Mutating a nanobody against the lipoprotein NlpC

The target is the probable lipoprotein NlpC (ORF-17) from Gammaproteobacteria, and the binder is a nanobody of 121 residues.

Target sequence: MRYYLVLIVMILAGCSSHAPGPNAKLSDSVAVIAQLNDQLDQWRGAPYRYGGMNRGGVDCSGFVYLTFRERFNLQLPRTTSAQTDVGTRIDKSELLPGDLVFFKTGRGQNGLHVGIYDTDSHFIHASTRRGVTRSSLDNVYWQKAFWQARRI

Starting nanobody: EVQLVESGGRLVRTGGSLRLSCAASGDTSRIDIYGWFRQAPGKEREVVAEILRSTGNAWHADFVKGRFTISRDNAKNTVYLQMNSLKPEDTAVYYCAAETLRSRGEVFDHWGQGTQVTVSS

The predicted pose of the binder on its target:
């Protein structure tokens, strides 16, 4: 009797300690890169539209919002300003796929811009000039505009 | 700086194939993205395909998907466009382009002279 109770508790505790958390889909960088590549393939060229939420027009925080909901089953705030406060601040040198990257561009919502880091110093985003695209953090414009990064 | 020179454009039959080449020269280590664009008479220039120089990750526009393939050879500083199952509507001047790390915010900042592709019915 006593041994069976201990075994049951250990099994339940083990199952609970191995259950994925709200952002478990972000812990596997290979899977995140694959999801972000597929998201970009489906969305590339979708035009920028303030407040937009579909492939006919989307803004920067809308693209982030939709990507996290559709690919990672995570609900983020809808606005760029609210997204700047989510998760944990991450140094630029420690970026992982799925981290949010924020920029002060003077465009978009309140002069702020957001994208999703994928790999090789690149991020995907809804650009005000090109729509949904991939850009480099090593580009002189994006280097100058970079503000902070966040991990969900 | 970076210079791009296209070659390989010519007259081909509908259903035919053609391979375009673009030789990059100069400070090519600064190139982040290669692109192929096209412009038919009286139409706006449109993107055909893009490829990351570093990883080879590629994207193709829907109107060429399954028919055209972009590739690159970093040892030769060359980007290619393999064009299969050509249609008369593919008739255009094809441009090679590069976005460098020095670009002014999401623009292809270097362009070749263009090469004419004509697809006869």
């Amino acid at each position: 009797m006593r041994y069976y109770l201990v075994l049951i508790v250990m099994i339940l505790a083990g199952c609970s300690s191995h259950a994925p958390g709200p952002n478990a889909k972000l812990s596997d960088s290979v899977a995140v890169i694959a999801q972000l590549n597929d998201q970009l393939d489906q969305w590339r060229g979708a035009p920028y539209r303030y407040g937009g939420m579909n492939r006919g027009g989307v803004d920067c925080s809308g693209f982030v919002y939709l990507t996290f909901r559709e690919r990672f089953n995570l609900q983020l705030p809808r606005t760029t300003s609210a997204q700047t406060d989510v998760g944990t601040r991450i140094d630029k040198s420690e970026l992982l796929p799925g981290d949010l990257v924020f920029f002060k561009t003077g465009r978009g919502q309140n002069g702020l811009h957001v994208g999703i880091y994928d790999t090789d110093s690149h991020f995907i985003h809804a650009s005000t000039r090109r729509g949904v695209t991939r850009s480099s953090l090593d580009n002189v414009y994006w280097q100058k505009a970079f503000w902070q990064a966040r991990r969900i | 700086e970076v210079q791009l020179v296209e070659s390989g454009g010519r007259l081909v039959r509908t259903g035919g194939s053609l391979r375009l080449s673009c030789a990059a020269s100069g400070d090519t280590s600064r190139i982040d993205i290669y692109g192929w664009f096209r412009q038919a008479p009286g139409k706006e220039r449109e993107v055909v395909a893009e490829i990351l120089r570093s990883t080879g990750n590629a994207w193709h526009a829907d109107f060429v998907k399954g028919r055209f393939t972009i590739s690159r050879d970093n040892a030769k500083n060359t980007v290619y466009l393999q064009m299969n199952s050509l249609k008369p509507e593919d008739t255009a001047v094809y441009y090679c382009a590069a976005e460098t790390l020095r670009s002014r915010g999401e623009v292809f900042d270097h362009w070749g002279q263009g090469t004419q592709v004509t697809v006869s019915s």

Residues are numbered sequentially along each chain, not by an antibody scheme. The site on the target includes strands bearing His122, Ser127, Arg130 and Arg134, loop residues Arg44, Asp120 and Asn139, and helical residues such as Val140 and Trp142. It offers positive charges, hydrogen-bonding groups and some nonpolar surface.

All structures and binding outcomes here are computed, not measured. Each mutant is made from, and compared with, the parent sequence, meaning the best design so far. Mutations are always in the binder.

Problem: Is Leu52Ile expected to increase affinity for the target?

Solution: No, a large decrease is expected, and Leu52 stays. This CDR2 leucine rests against the target's His122 and Arg134, whereas the mutant cannot be placed reliably. Isoleucine is equally nonpolar but branches nearer the backbone, so shape may be what matters.

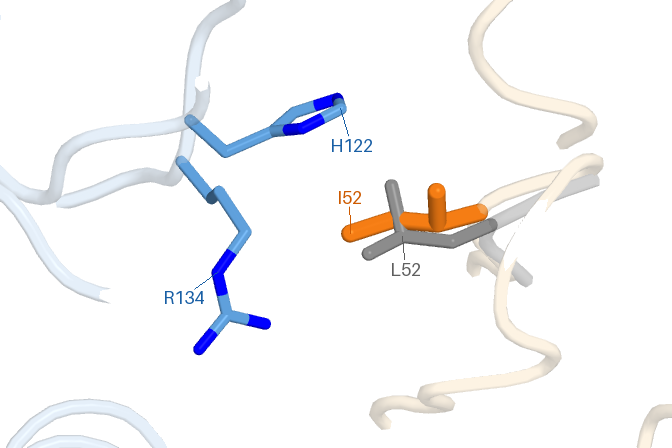
Leu52Ile, with the old side chain in gray, the new one in orange, and the target's His122 and Arg134 in blue. Dashes in these pictures mark polar contacts in a single prediction; the text goes by what most predictions agree on, which may be fewer bonds.

Problem: Does Ile33Lys reduce the binder's predicted hold on the target?

Solution: No, the predicted hold becomes far firmer, and this mutant becomes the parent sequence. In CDR1, Ile33 only grazes the target's Arg134, while lysine hydrogen bonds to that residue's backbone. The binder's Leu101 and Glu106 also gain hydrogen bonds. Together these appear to outweigh placing a positive charge near the target's Arg130.

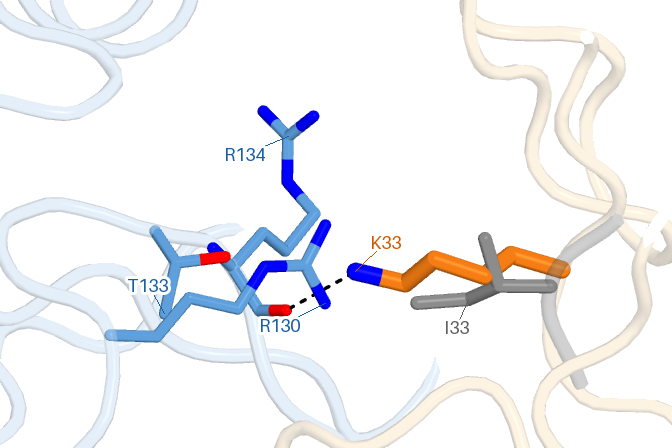
Ile33Lys beside the target's Arg130, Thr133 and Arg134.

Problem: What is the impact of Asn57Glu on modelled binding strength?

Solution: Modelled strength decreases, so Asn57 is kept. This CDR2 asparagine hydrogen bonds to the target's Arg134. Glutamate forms a salt bridge there instead and adds a hydrogen bond to the target's Asn37. These contacts look favorable and do not explain the loss.

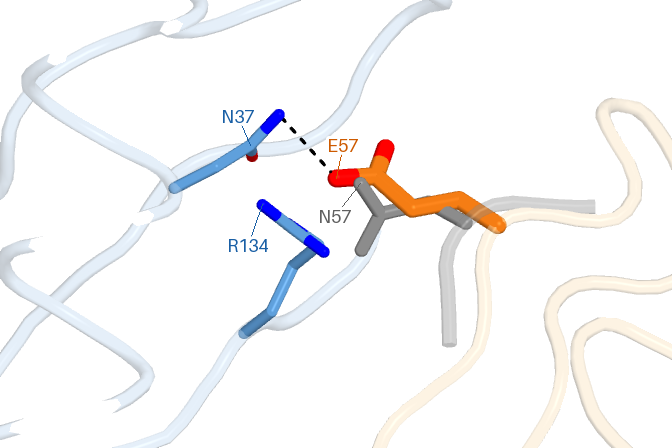
Asn57Glu with the target's Asn37 and Arg134.

Problem: Is Glu99Tyr predicted to outperform the parent sequence?

Solution: No, it is predicted to underperform by a wide margin and is dropped. Glu99, in CDR3, forms a salt bridge with the target's Arg130, and no dependable complex emerges with tyrosine. The lost charge, the bulky ring or both may be responsible.

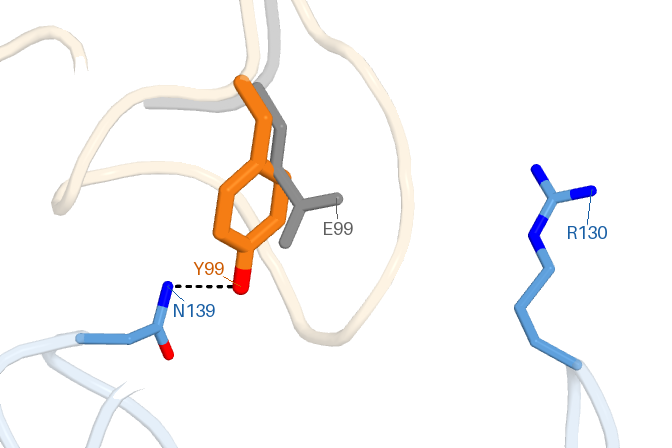
Glu99Tyr with the target's Arg130 and Asn139.

Problem: How does Phe108Tyr stack up against the parent sequence?

Solution: It is roughly level in predicted binding, and Phe108 remains. Either ring at this CDR3 position lies against the target's Arg130, so the extra hydroxyl seems to make little difference.

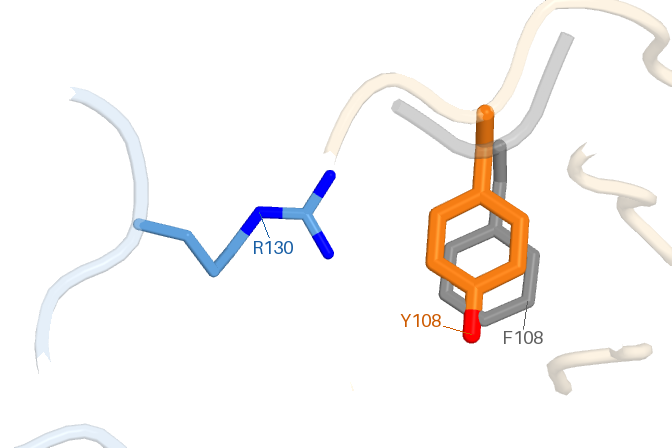
Phe108Tyr next to the target's Arg130.

Problem: Is the Lys33Glu mutant computed to be a stronger binder?

Solution: No, it is computed to be far weaker, and Lys33 stays. The hydrogen bond to the backbone of the target's Arg134 disappears, and glutamate only brushes that residue and the target's Arg44 and Arg130. An acid looks well suited to these arginines, but a carboxylate cannot donate a hydrogen bond as lysine does, which probably matters more here.

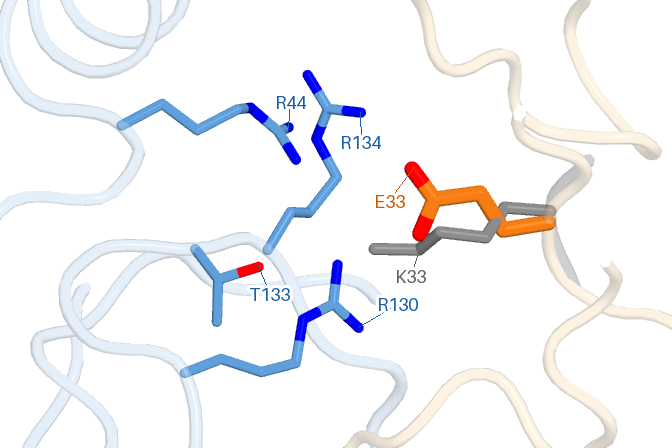
Lys33Glu among the target's Arg44, Arg130, Thr133 and Arg134.

Problem: Is Ser103Tyr expected to raise affinity?

Solution: No, a decrease is expected, and the parent sequence stands. Ser103, in CDR3, hydrogen bonds to the target's Asn139 through both backbone and side chain, while tyrosine keeps only the backbone bond. Its hydroxyl presumably sits too far out to replace that of serine. The binder's Glu106 also loses a hydrogen bond to the target's His125 and its packing against the target's Ser127.

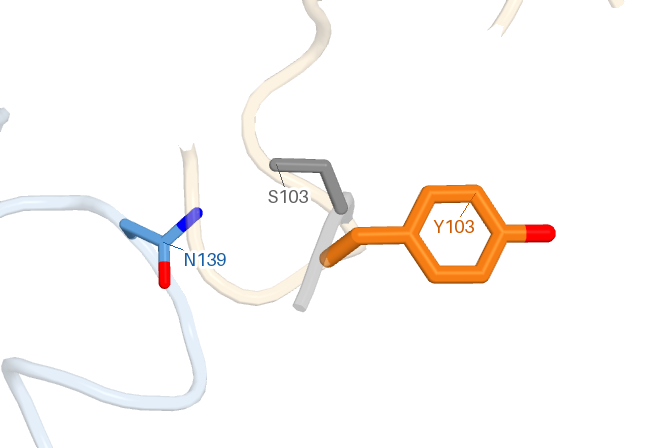
Ser103Tyr beside the target's Asn139.

Problem: Does Leu101Ser loosen the binder's modelled hold?

Solution: Yes, the modelled hold is greatly reduced, so Leu101 is retained. This CDR3 leucine nestles against the target's Asp138 and Asn139, and its backbone hydrogen bonds to the target's Asn139 and Val140. The mutant's position on the target is uncertain. Serine could in principle make the same backbone bonds, which suggests that leucine's nonpolar bulk helps seat the loop.

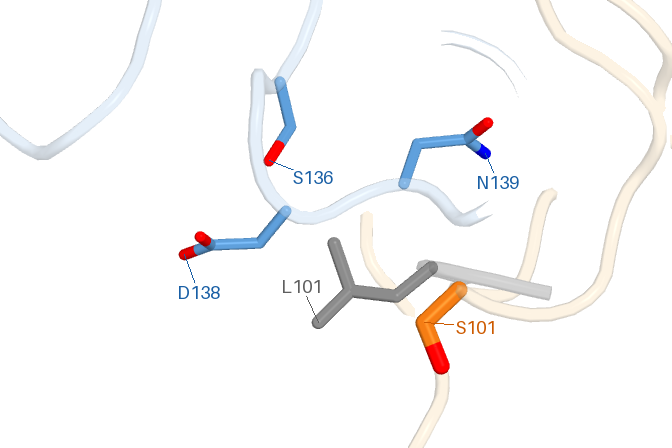
Leu101Ser with the target's Ser136, Asp138 and Asn139.

Problem: What does Ser54Lys do to predicted binding strength?

Solution: Predicted strength is essentially unaffected, and Ser54 stays. This CDR2 serine hydrogen bonds to the target's Asp120. Lysine might have paired with that acid but finds no lasting contact, so the original bond appears dispensable.

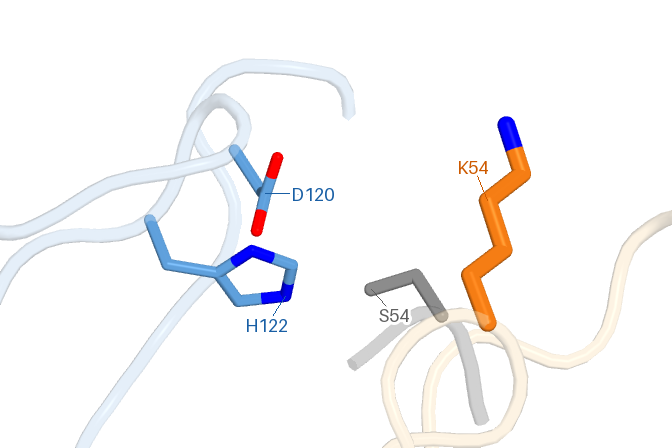
Ser54Lys with the target's Asp120 and His122.

Problem: Is it fair to say that Glu106Asp outperforms the parent sequence in computed binding?

Solution: Yes, it is computed to bind far better, and it becomes the new parent sequence. Both acids at this CDR3 position hydrogen bond to the target's Ser127 and Ser135 and press against its Ser127, Arg130 and Trp142. Aspartate gives up hydrogen bonds to the target's His125, Arg130 and Trp142, while the backbone of the binder's Gly105 gains one to the target's Arg129. The binder also loses the Glu99 salt bridge and the bond from Leu101 to the target's Asn139. The shorter side chain may let the loop settle more comfortably, though the contacts alone do not account for so large a gain.

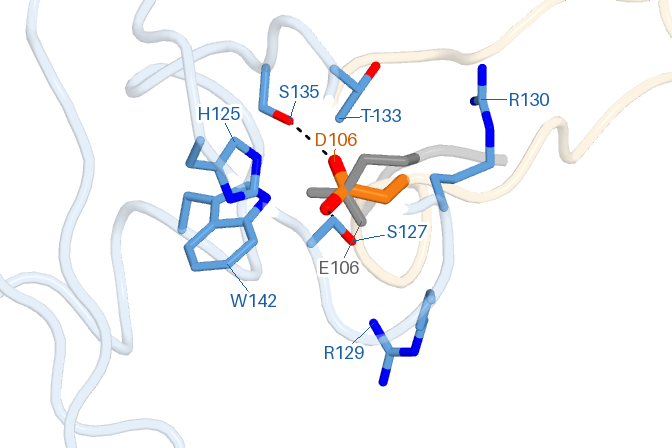
Glu106Asp among the target's His125, Ser127, Arg129, Arg130, Ser135 and Trp142.

Problem: How does Ser103Ala compare with the parent sequence?

Solution: It falls behind in predicted binding and is set aside. Alanine keeps the backbone bond to the target's Asn139 but has no hydroxyl for the side-chain bond. The binder's Arg104 and Gly105 lose their backbone bonds to the target's Arg129, although its Glu99 and Asp106 gain contacts. Since both a small and a large replacement fall short, serine's own hydrogen bond probably matters.

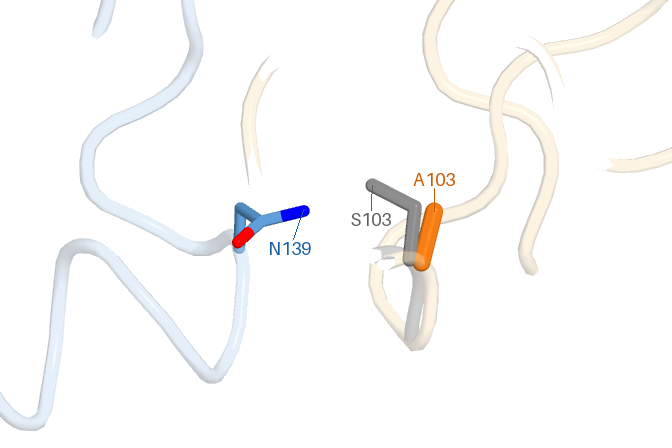
Ser103Ala next to the target's Asn139.

Problem: Is the Trp59Glu mutant predicted to bind more strongly?

Solution: No, it is predicted to bind about as well, and Trp59 remains. This CDR2 tryptophan leans on the target's Arg44, whereas glutamate touches the target's Leu40 and forms a salt bridge with its Arg134. Among other shifts, the binder's Glu50 loses its salt bridge to the target's Arg44, and the binder's Asn57 loses its hydrogen bond. Gains and losses seem to cancel.

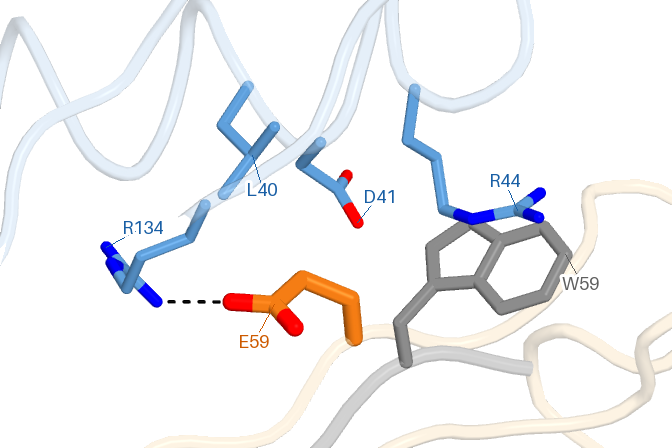
Trp59Glu with the target's Leu40, Asp41, Arg44 and Arg134.

Problem: Should Asp32Asn be expected to increase affinity?

Solution: No, a large decrease is expected, so Asp32 is kept. Both residues at this CDR1 position hydrogen bond to the target's His122. Over in CDR3, Arg104 and Gly105 lose their backbone bonds to the target's Arg129, while the binder's Asp106 gains one to the target's Arg130. A charged partner may suit the histidine better, but the local contacts leave the size of the loss unexplained.

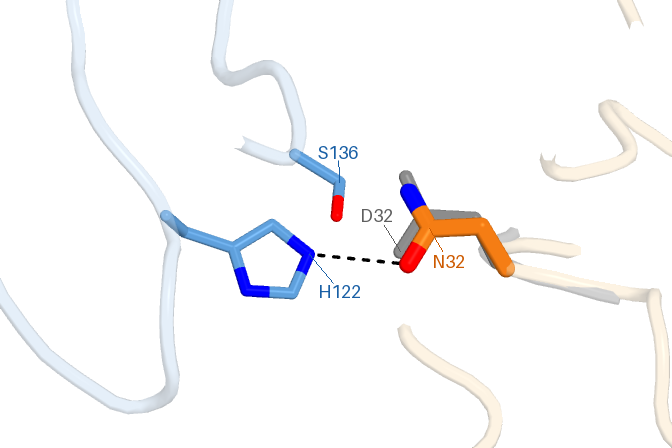
Asp32Asn beside the target's His122 and Ser136.

Problem: Does Phe108Gln weaken the computed hold on the target?

Solution: Yes, the computed hold is much weaker, and Phe108 stays. The ring lies against the target's Arg130, and with glutamine there is no trustworthy bound arrangement. Because tyrosine is tolerated, the likely requirement is an aromatic face for the arginine to rest on.

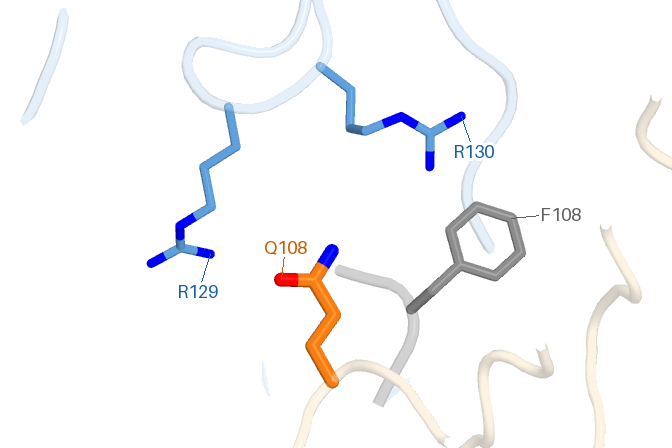
Phe108Gln, laid onto the pose of the parent sequence, with the target's Arg129 and Arg130.

Problem: What effect does Arg102Phe have on modelled binding strength?

Solution: Modelled strength is about unchanged, and the mutation is not carried forward. Arg102, in CDR3, only skims the target's Asn139 and Val140. Phenylalanine settles against that valine, but the binder's Ser103 loses its backbone bond to the target's Asn139, perhaps offsetting the new nonpolar contact.

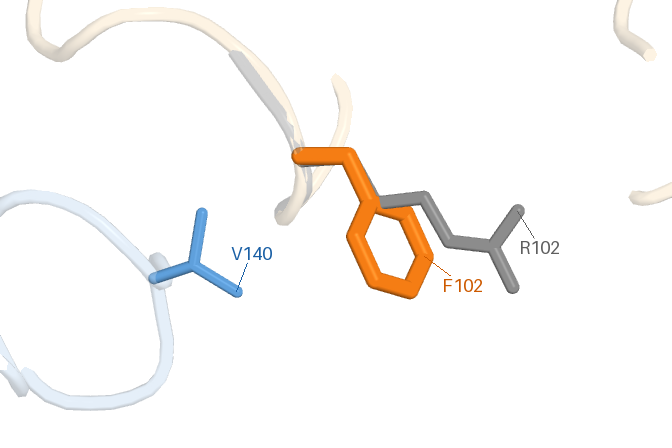
Arg102Phe beside the target's Val140.

The best design overall is Ile33Lys/Glu106Asp. It is predicted to bind far better than the starting nanobody, and its interface is modelled with confidence.

Final sequence: EVQLVESGGRLVRTGGSLRLSCAASGDTSRIDKYGWFRQAPGKEREVVAEILRSTGNAWHADFVKGRFTISRDNAKNTVYLQMNSLKPEDTAVYYCAAETLRSRGDVFDHWGQGTQVTVSS

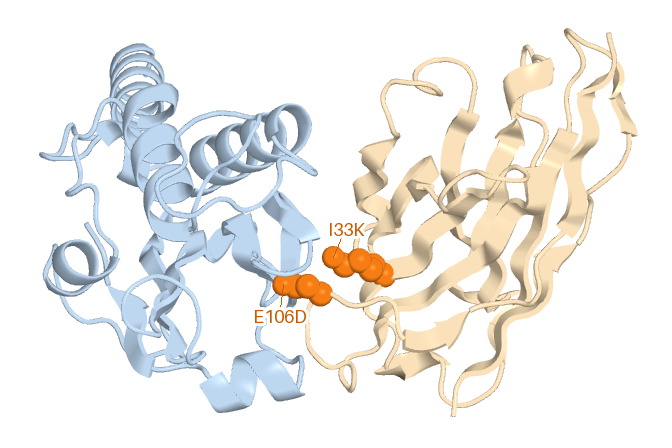
The whole final complex, with the target in pale blue, the binder in pale orange and the Ile33Lys/Glu106Asp side chains as orange spheres.

Against this target, the predictions favor a closely fitted CDR3. They prefer leucine at 101 and serine at 103 against the target's Asn139 loop, the shorter acid aspartate at 106 toward the target's Ser127 and Ser135, and an aromatic ring at 108 against its Arg130. In the other loops they favor aspartate at 32 and leucine at 52, both meeting the target's His122, and lysine at 33 to reach the backbone of its Arg134. Binder positions 54, 59 and 102 each tolerate the one replacement tried.

The predictions disfavor isoleucine at 52, asparagine at 32, serine at 101, glutamine at 108, and tyrosine or alanine at 103. Tyrosine at 99 also fares poorly, although the final design does without the Glu99 salt bridge. Nor do they reward adding acids simply because the site is rich in arginine, since glutamate is harmful at 33 and 57 and neutral at 59. Side-chain length, shape and hydrogen-bond placement appear to be better guides than charge alone.